# Nanobody recognition of a bacterial tail assembly chaperone

The target, a tail assembly chaperone or a domain of one: MGFKLDQSGTYKWPVTVEVPIDNGKHDKHKFDGEFKRVTQSRIREMNELIQSGDLTDVDLAKEVLVGWEGIEDDQGNELKFSQSKLKQLLDVPMVATAIAKSFFDSIVGAKTKN

The starting nanobody: DVQLVESGGGLVHPGGSLRLSCAASGRTHIILVMGWFRQAPGKDREFVAAIRTDDGSTYYADSVQGRFTISRDNDKNSVYLQMNSLKPEDTAVYYCAAFDFNSDSDDEEDYDYWGRGTQVTVSS

The two are predicted to dock like this:
Amino acid sequence: MGFKLDQSGTYKWPVTVEVPIDNGKHDKHKFDGEFKRVTQSRIREMNELIQSGDLTDVDLAKEVLVGWEGIEDDQGNELKFSQSKLKQLLDVPMVATAIAKSFFDSIVGAKTKN
Amino acid sequence: DVQLVESGGGLVHPGGSLRLSCAASGRTHIILVMGWFRQAPGKDREFVAAIRTDDGSTYYADSVQGRFTISRDNDKNSVYLQMNSLKPEDTAVYYCAAFDFNSDSDDEEDYDYWGRGTQVTVSS
Repeated sequence: MGFKLDQSGTYKWPVTVEVPIDNGKHDKHKFDGEFKRVTQSRIREMNELIQSGDLTDVDLAKEVLVGWEGIEDDQGNELKFSQSKLKQLLDVPMVATAIAKSFFDSIVGAKTKN
Repeated sequence: DVQLVESGGGLVHPGGSLRLSCAASGRTHIILVMGWFRQAPGKDREFVAAIRTDDGSTYYADSVQGRFTISRDNDKNSVYLQMNSLKPEDTAVYYCAAFDFNSDSDDEEDYDYWGRGTQVTVSS
């Protein structure tokens, strides 16, 4: 199967959010994020805007996160992806940062941690 | 902060054409969708058309499909609405609008940034 020039579409990638708990510790919560495929030129622009402070983790998450699996409402039911629910999710501390980190991990490859 | 400024409104005969422009300024690199809404006197504001900034794909309300064309100039952060075959029913204030989520939407509540509007009047 040959490499295709048109790299459109989406892919799923794990997102881990560390939520602070008592005694200076964190709980890890995972869900699968659906990320849009992004061109190398846009990746370069993202990196430049991040370095200049003109693009935040929230801005990035709004651009690249187009779906999810494994997020539940307070009844334990699947929380379906929507713009309004994404706005709510991004208001949770550390979530935007976790999404941005997972996105960049996905495009440079998940490197083995020592 | 994103600011949107419309231009190009005016008076036109039925069957005529008009081109609206919307210029974006400020933090324009966060804009992922730009579009147009309109509000006729005594009516709710309604969706007209939108364009994605990433791939240029477009979406139209049924009432304008085939008559209106939305397009974008990336170099100038501008969006255009070419309106052909205009009808008296197209008379309205036209608003440029935008939002910073990667989704398609015809719901005005999803649009975070708005212009002040430009009047279009179609009259014999």

The site is mostly helical and rich in charge. From the binder's CDR1 loop, Arg27 forms a salt bridge with target Asp59, His29 rests on target Leu49, and both hydrogen-bond to the backbone of target Asp54. In CDR2, the binder's own Asp54 pairs with target Lys36. CDR3 sets Phe101 among target Lys62, Gln83, Leu86 and Lys87, while binder Asp100 and Asp112 pair with those two lysines.

Residues are numbered sequentially along each chain, not by an antibody scheme. All structures and binding effects here are computed predictions, not measurements. Each trial edits the best design so far, called the reference.

## Trial 1: Phe101 to Val, Asp110 to Gln

With these two CDR3 edits, predicted binding is much weaker, and the starting design remains the reference. The variant has no reliable placement on the target. Valine is probably too short to fill the ring's space beside target Leu86 and Lys87, although the edit at binder position 110 may also disturb contact with target Gln83.

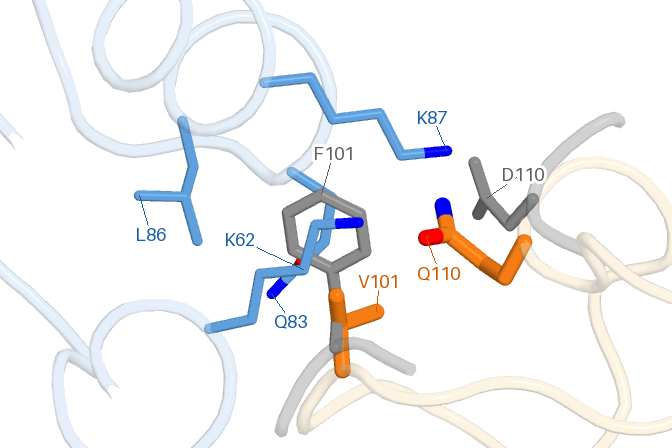
Phe101 to Val and Asp110 to Gln, with old side chains gray, new ones orange, and target Lys62, Gln83, Leu86 and Lys87 blue. Dashes in these pictures mark polar contacts in a single prediction; the discussion ignores those that don't recur across predictions.

## Trial 2: Val33 to Arg, Phe99 to Ser

This pair, in CDR1 and CDR3, is predicted to stabilize the complex greatly and enters the reference. Binder Val33 has no consistent contact, and its replacement only grazes target Gln83, as does position 99 before and after. Such marginal contacts do not explain the gain.

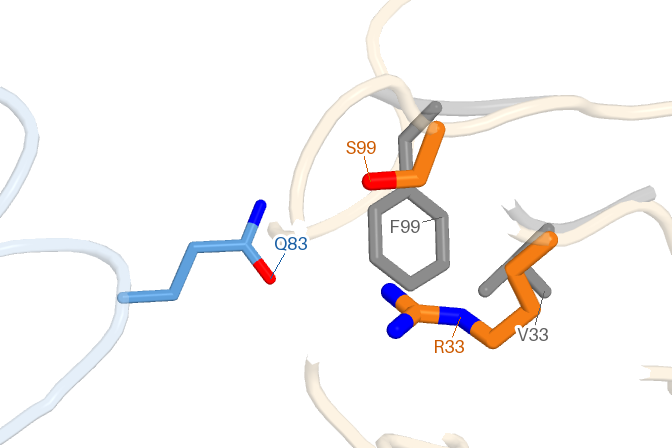
Phe99 to Ser and Val33 to Arg near target Gln83.

## Trial 3: Arg33 to Lys, Ser99 to Asp, Asp100 to Pro, Phe101 to Trp

The four edits are strongly disfavored by the calculation and are dropped. No dependable binding geometry emerges. Proline cannot keep binder Asp100's salt bridge with target Lys62, and tryptophan may fit the phenylalanine site poorly, but the effects cannot be separated.

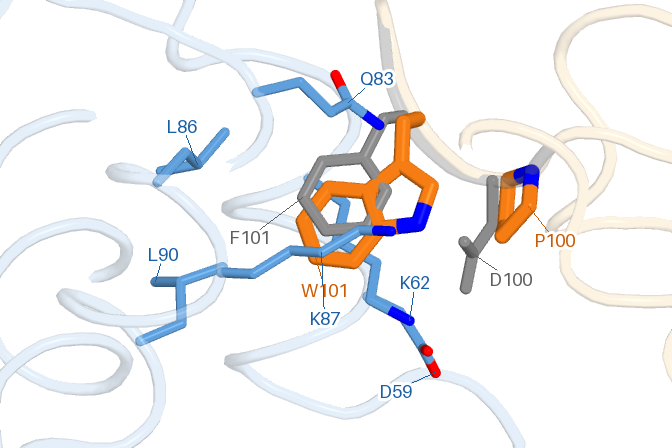
Phe101 to Trp and Asp100 to Pro near target Asp59, Lys62, Leu86 and Lys87.

## Trial 4: Arg27 to Tyr, Asp110 to Glu

The predicted effect is strongly negative, so the reference stands. The variant's position is uncertain, but tyrosine lacks the charge that pairs binder Arg27 with target Asp59. The longer glutamate may also sit less well against target Gln83.

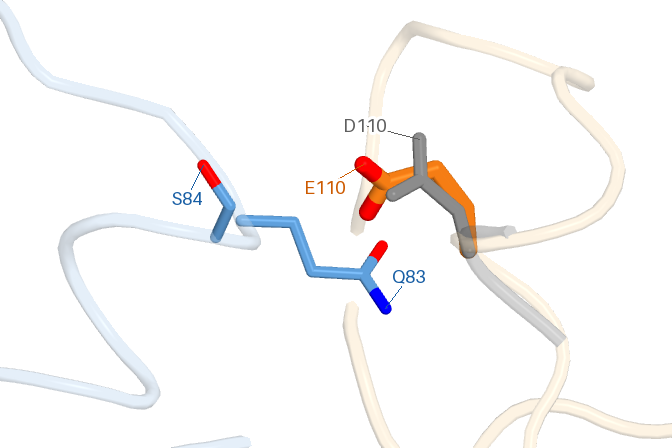
Asp110 to Glu near target Gln83 and Ser84, with the variant overlaid on the earlier design's pose.

## Trial 5: Ile30 to Thr, Asp100 to Glu, Asp112 to Leu

Together these edits are predicted to be very harmful, and none is kept. Without a trustworthy modelled complex, the causes are conjecture. Leucine cannot form binder Asp112's salt bridge with target Lys87, and threonine offers less surface than Ile30 to lay against target Asp59.

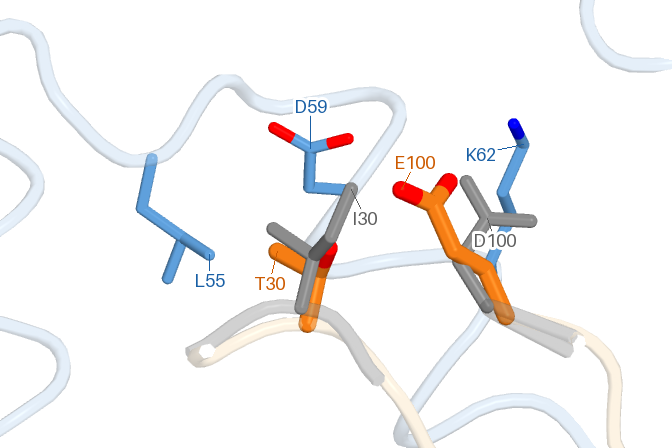
Asp100 to Glu and Ile30 to Thr near target Leu55, Asp59 and Lys62, overlaid on the earlier design's pose.

## Trial 6: His29 to Phe, Leu32 to Val, Asp54 to Pro, Phe101 to Leu

These edits, spread over all three loops, make predicted binding far weaker and are discarded. The binder finds no well-defined position. Removing the acidic partner of target Lys36 may contribute, as may altered packing against target Leu49, Glu63 and Leu86.

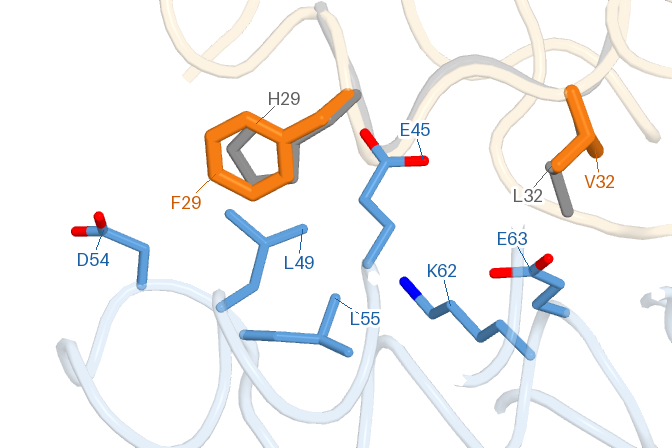
His29 to Phe and Leu32 to Val near target Leu49, Asp54 and Glu63.

## Trial 7: Arg33 to Ile, Asp54 to Tyr

The calculation strongly disfavors this pair, leaving the reference unchanged. Binder Tyr54 hydrogen-bonds to target Arg42 and lies against it and Glu63, but the salt bridge to target Lys36 is gone. Binder Ile33 makes no lasting contact. The new packing may be a poor trade for a charge pair, or losing Arg33 may undo the gain of trial 2.

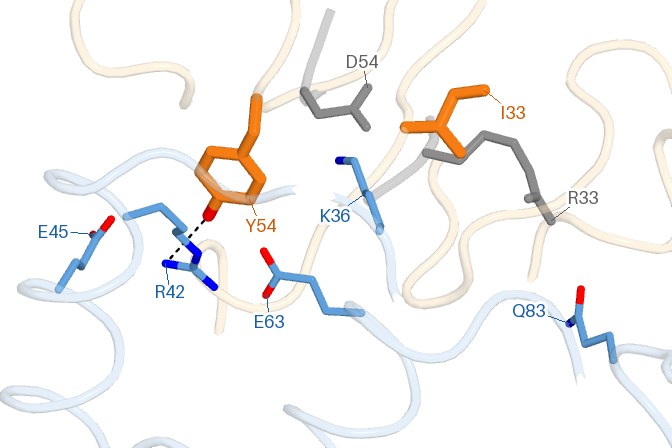
Asp54 to Tyr and Arg33 to Ile with target Lys36, Arg42, Glu63 and Gln83.

## Trial 8: Asp100 to Glu, Ser103 to Thr, Asp112 to Glu

With these CDR3 edits, predicted binding is stronger, and all three carry forward. Each adds one carbon while keeping its functional group. Binder Glu100 retains the salt bridge to target Lys62, still close to the like charge of Asp59. Binder Thr103 keeps the hydrogen bond to target Gln83 and adds packing against Phe81, plausibly through its extra methyl group.

Binder Glu112 trades the salt bridge with target Lys87 for a hydrogen bond to Gln83. Elsewhere, binder Asp55 gains a salt bridge to target Lys36, and binder Asn102 loses contact with target Val66. Glu100 also appears in trial 5, which suggests that its companions cause the loss there.

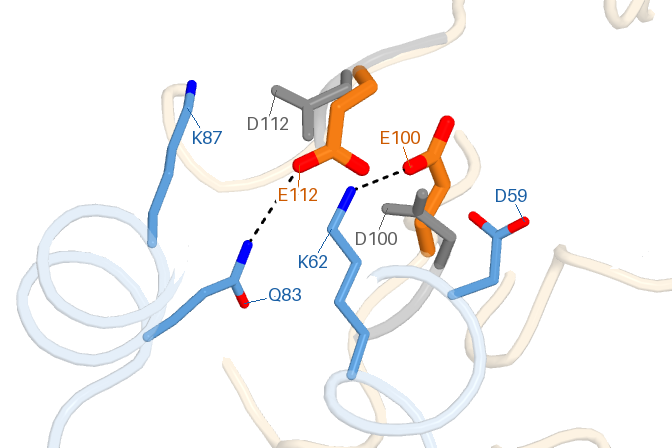
Asp100 to Glu and Asp112 to Glu with target Asp59, Lys62, Gln83 and Lys87.

## Trial 9: Arg52 to Trp, Phe101 to Leu

This combination is predicted to destabilize the complex severely and is set aside. Tryptophan removes a CDR2 positive charge near target Lys36, yet the variant cannot be placed reliably. Its bulk may interfere, or leucine may be a poor substitute for the flat ring of binder Phe101.

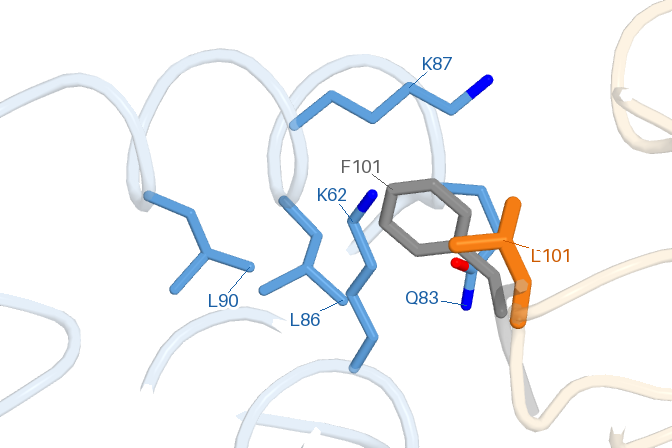
Phe101 to Leu among target Lys62, Gln83, Leu86, Lys87 and Leu90.

## Trial 10: Leu32 to Arg, Asp54 to Gln

Predicted binding is weaker, and the reference holds. Binder Arg32 keeps leucine's packing against target Glu63 and adds a salt bridge to it, but approaches the like charge of target Arg42. Neutral binder Gln54 gives up the pairing with target Lys36 and only brushes Glu63. These costs seem to outweigh the new bridge.

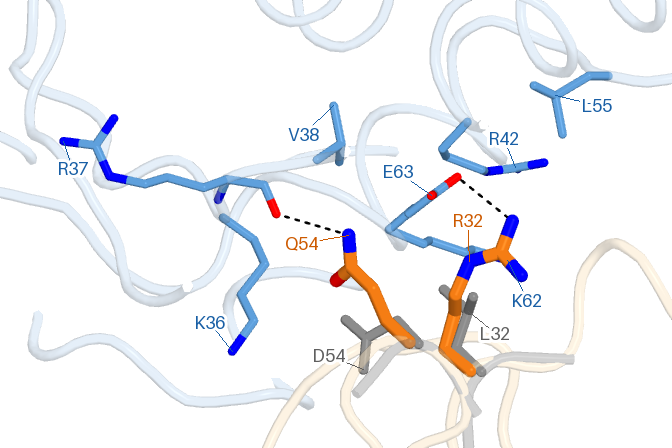
Leu32 to Arg and Asp54 to Gln near target Lys36, Arg42 and Glu63.

## Trial 11: Arg52 to Lys, Glu108 to Pro

The predicted effect is positive, and both edits join the reference. The contacts offer no explanation: binder position 52 still holds a positive charge near target Lys36, and position 108 has no consistent partner before or after. Proline might help by stiffening CDR3.

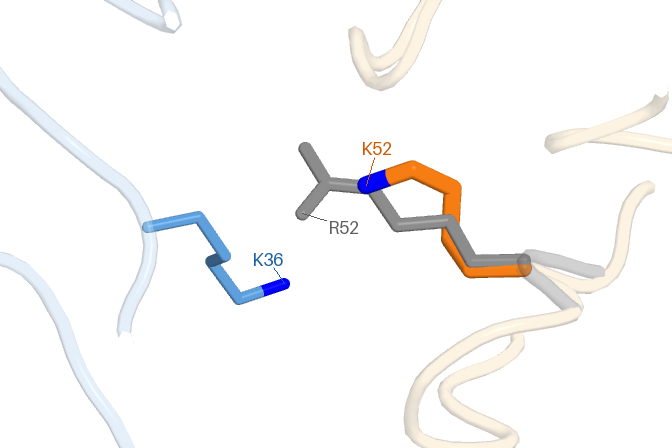
Arg52 to Lys beside target Lys36.

## Trial 12: Ile30 to Arg, Asp55 to Thr, Ser99 to Ile

These edits, one per loop, are predicted to be very harmful and are not retained. Binder Arg30 gains a salt bridge to target Asp59 as Arg27 loses its own, so one bridge merely replaces another. Binder Thr55 lets go of target Lys36. Binder Ile99 presses against target Gln83, while a hydrogen bond that binder Arg33 makes to it in the reference disappears. The lost polar contacts probably outweigh the additions.

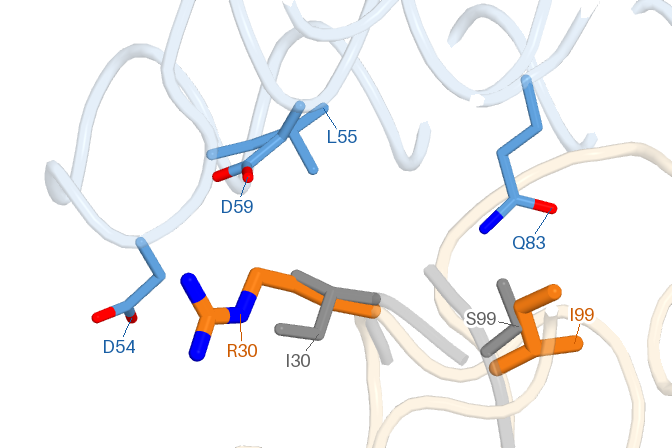
Ile30 to Arg and Ser99 to Ile with target Asp54, Leu55, Asp59 and Gln83.

## Trial 13: His29 to Tyr, Leu32 to Ala, Ser57 to Asn, Tyr111 to Phe

This set is favored by the calculation and becomes the reference. Binder Tyr29 lacks histidine's hydrogen bond to the backbone of target Asp54, but packs against that residue as well as Leu49, and its own backbone bonds to target Arg42. Binder Ala32 gives up contact with target Glu63, while Asn57 and Phe111, like their predecessors, have no regular partner. Binder Thr103 gains packing against target Gln83. Tyr29 is a plausible contributor, though no variant isolates it.

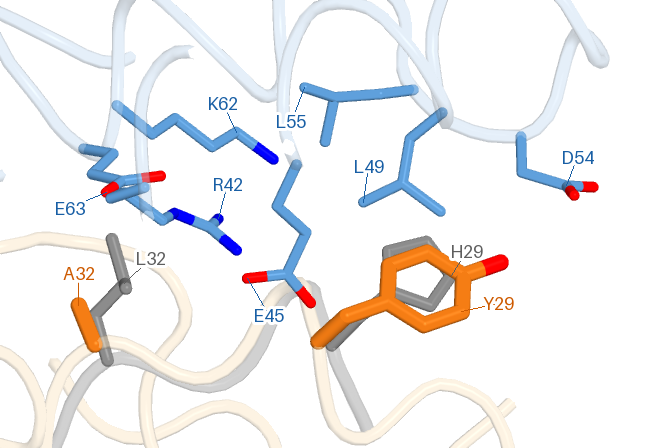
His29 to Tyr and Leu32 to Ala near target Arg42, Leu49, Asp54 and Glu63.

## Trial 14: Arg27 to Met, Tyr29 to Glu, Asp110 to Ser

Predicted binding becomes much weaker, and the edits are dropped. Binder positions 27 and 29 both disengage, plausibly because removing a positive charge and adding a negative one ill suits target Asp54 and Asp59. Binder Ser110 keeps the backbone hydrogen bond to target Gln83 but loses the packing.

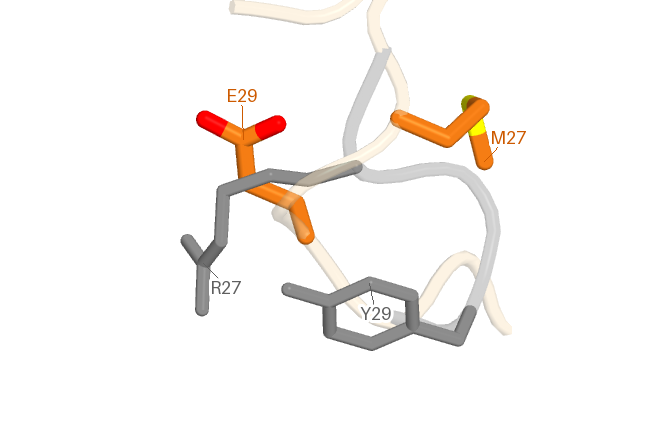
Tyr29 to Glu and Arg27 to Met, with the old binder overlaid on the new pose and no target residue near enough to draw.

## Trial 15: Arg27 to Thr, Ile30 to Pro, Phe101 to Gln

The three edits have a large negative predicted effect, and the reference is retained. No convincing bound arrangement results. Likely costs are the missing charge opposite target Asp59, a proline constraining CDR1, and a polar amide replacing the ring beside target Leu86.

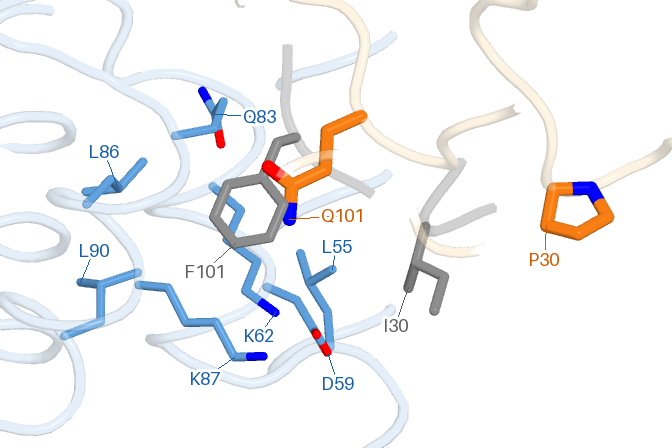
Phe101 to Gln and Ile30 to Pro near target Asp59, Lys62, Leu86 and Lys87.

## Trial 16: Asp55 to Trp, Phe101 to Met, Glu112 to Val

This set is predicted to destabilize the complex greatly and is not adopted. Binder Met101 touches the same four residues as phenylalanine, but Val112 loses the bond to target Gln83. Binder Trp55 spreads over target Asp6 to Ser8 and Arg37 to Thr39, and binder Asp54 turns to target Thr39. Both salt bridges to target Lys36 vanish, as do binder Asn102's hydrogen bonds to the target backbone. The broad new contact apparently cannot repay these losses.

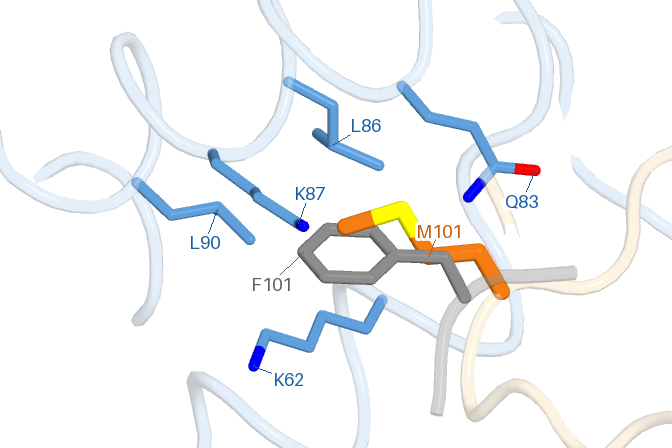
Phe101 to Met among target Lys62, Gln83, Leu86, Lys87 and Leu90.

## The resulting design

The best design overall combines the edits of trials 2, 8, 11 and 13: DVQLVESGGGLVHPGGSLRLSCAASGRTYIIARMGWFRQAPGKDREFVAAIKTDDGNTYYADSVQGRFTISRDNDKNSVYLQMNSLKPEDTAVYYCAASEFNTDSDDPEDFEYWGRGTQVTVSS

Its predicted binding is far stronger than that of the starting nanobody, and its interface is modelled with confidence.

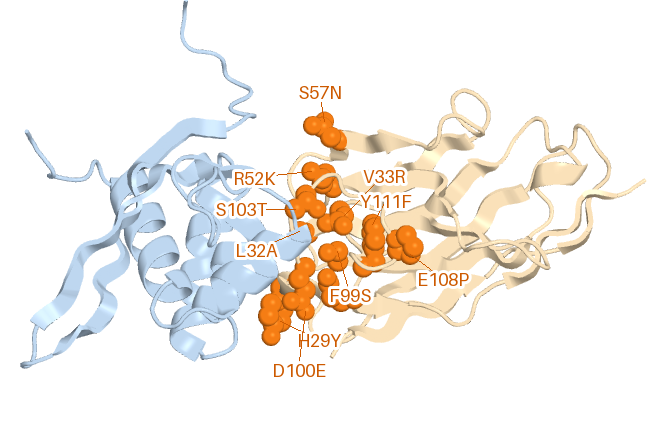
The final complex, with the target pale blue, the binder pale orange and side chains that differ from the start as orange spheres.

## What the target asks of a binder

Because every trial combines edits, preferences at single positions are inferences. In CDR3, the predictions favor phenylalanine at 101, against target Leu86 and the flanking Lys62, Gln83 and Lys87; every variant replacing it fares far worse. Beside it, they favor an acid at 100 for target Lys62, and Asn102 bonding to the target backbone. Binder Thr103, Asp110 and Glu112, joined by Arg33 from CDR1, surround target Gln83 with hydrogen bonds.

Elsewhere in CDR1, the favored pattern is Arg27 and Ile30 against target Asp59, with tyrosine at 29 over target Leu49. In CDR2, it is acids at 54 and 55 facing target Lys36.

The predictions argue against neutralizing the partners of target Lys36, Asp59 and Lys62, placing an acid at binder position 29, or putting proline at contact positions. They also disfavor bulky or charged additions that gain new contacts at the expense of established salt bridges and backbone hydrogen bonds.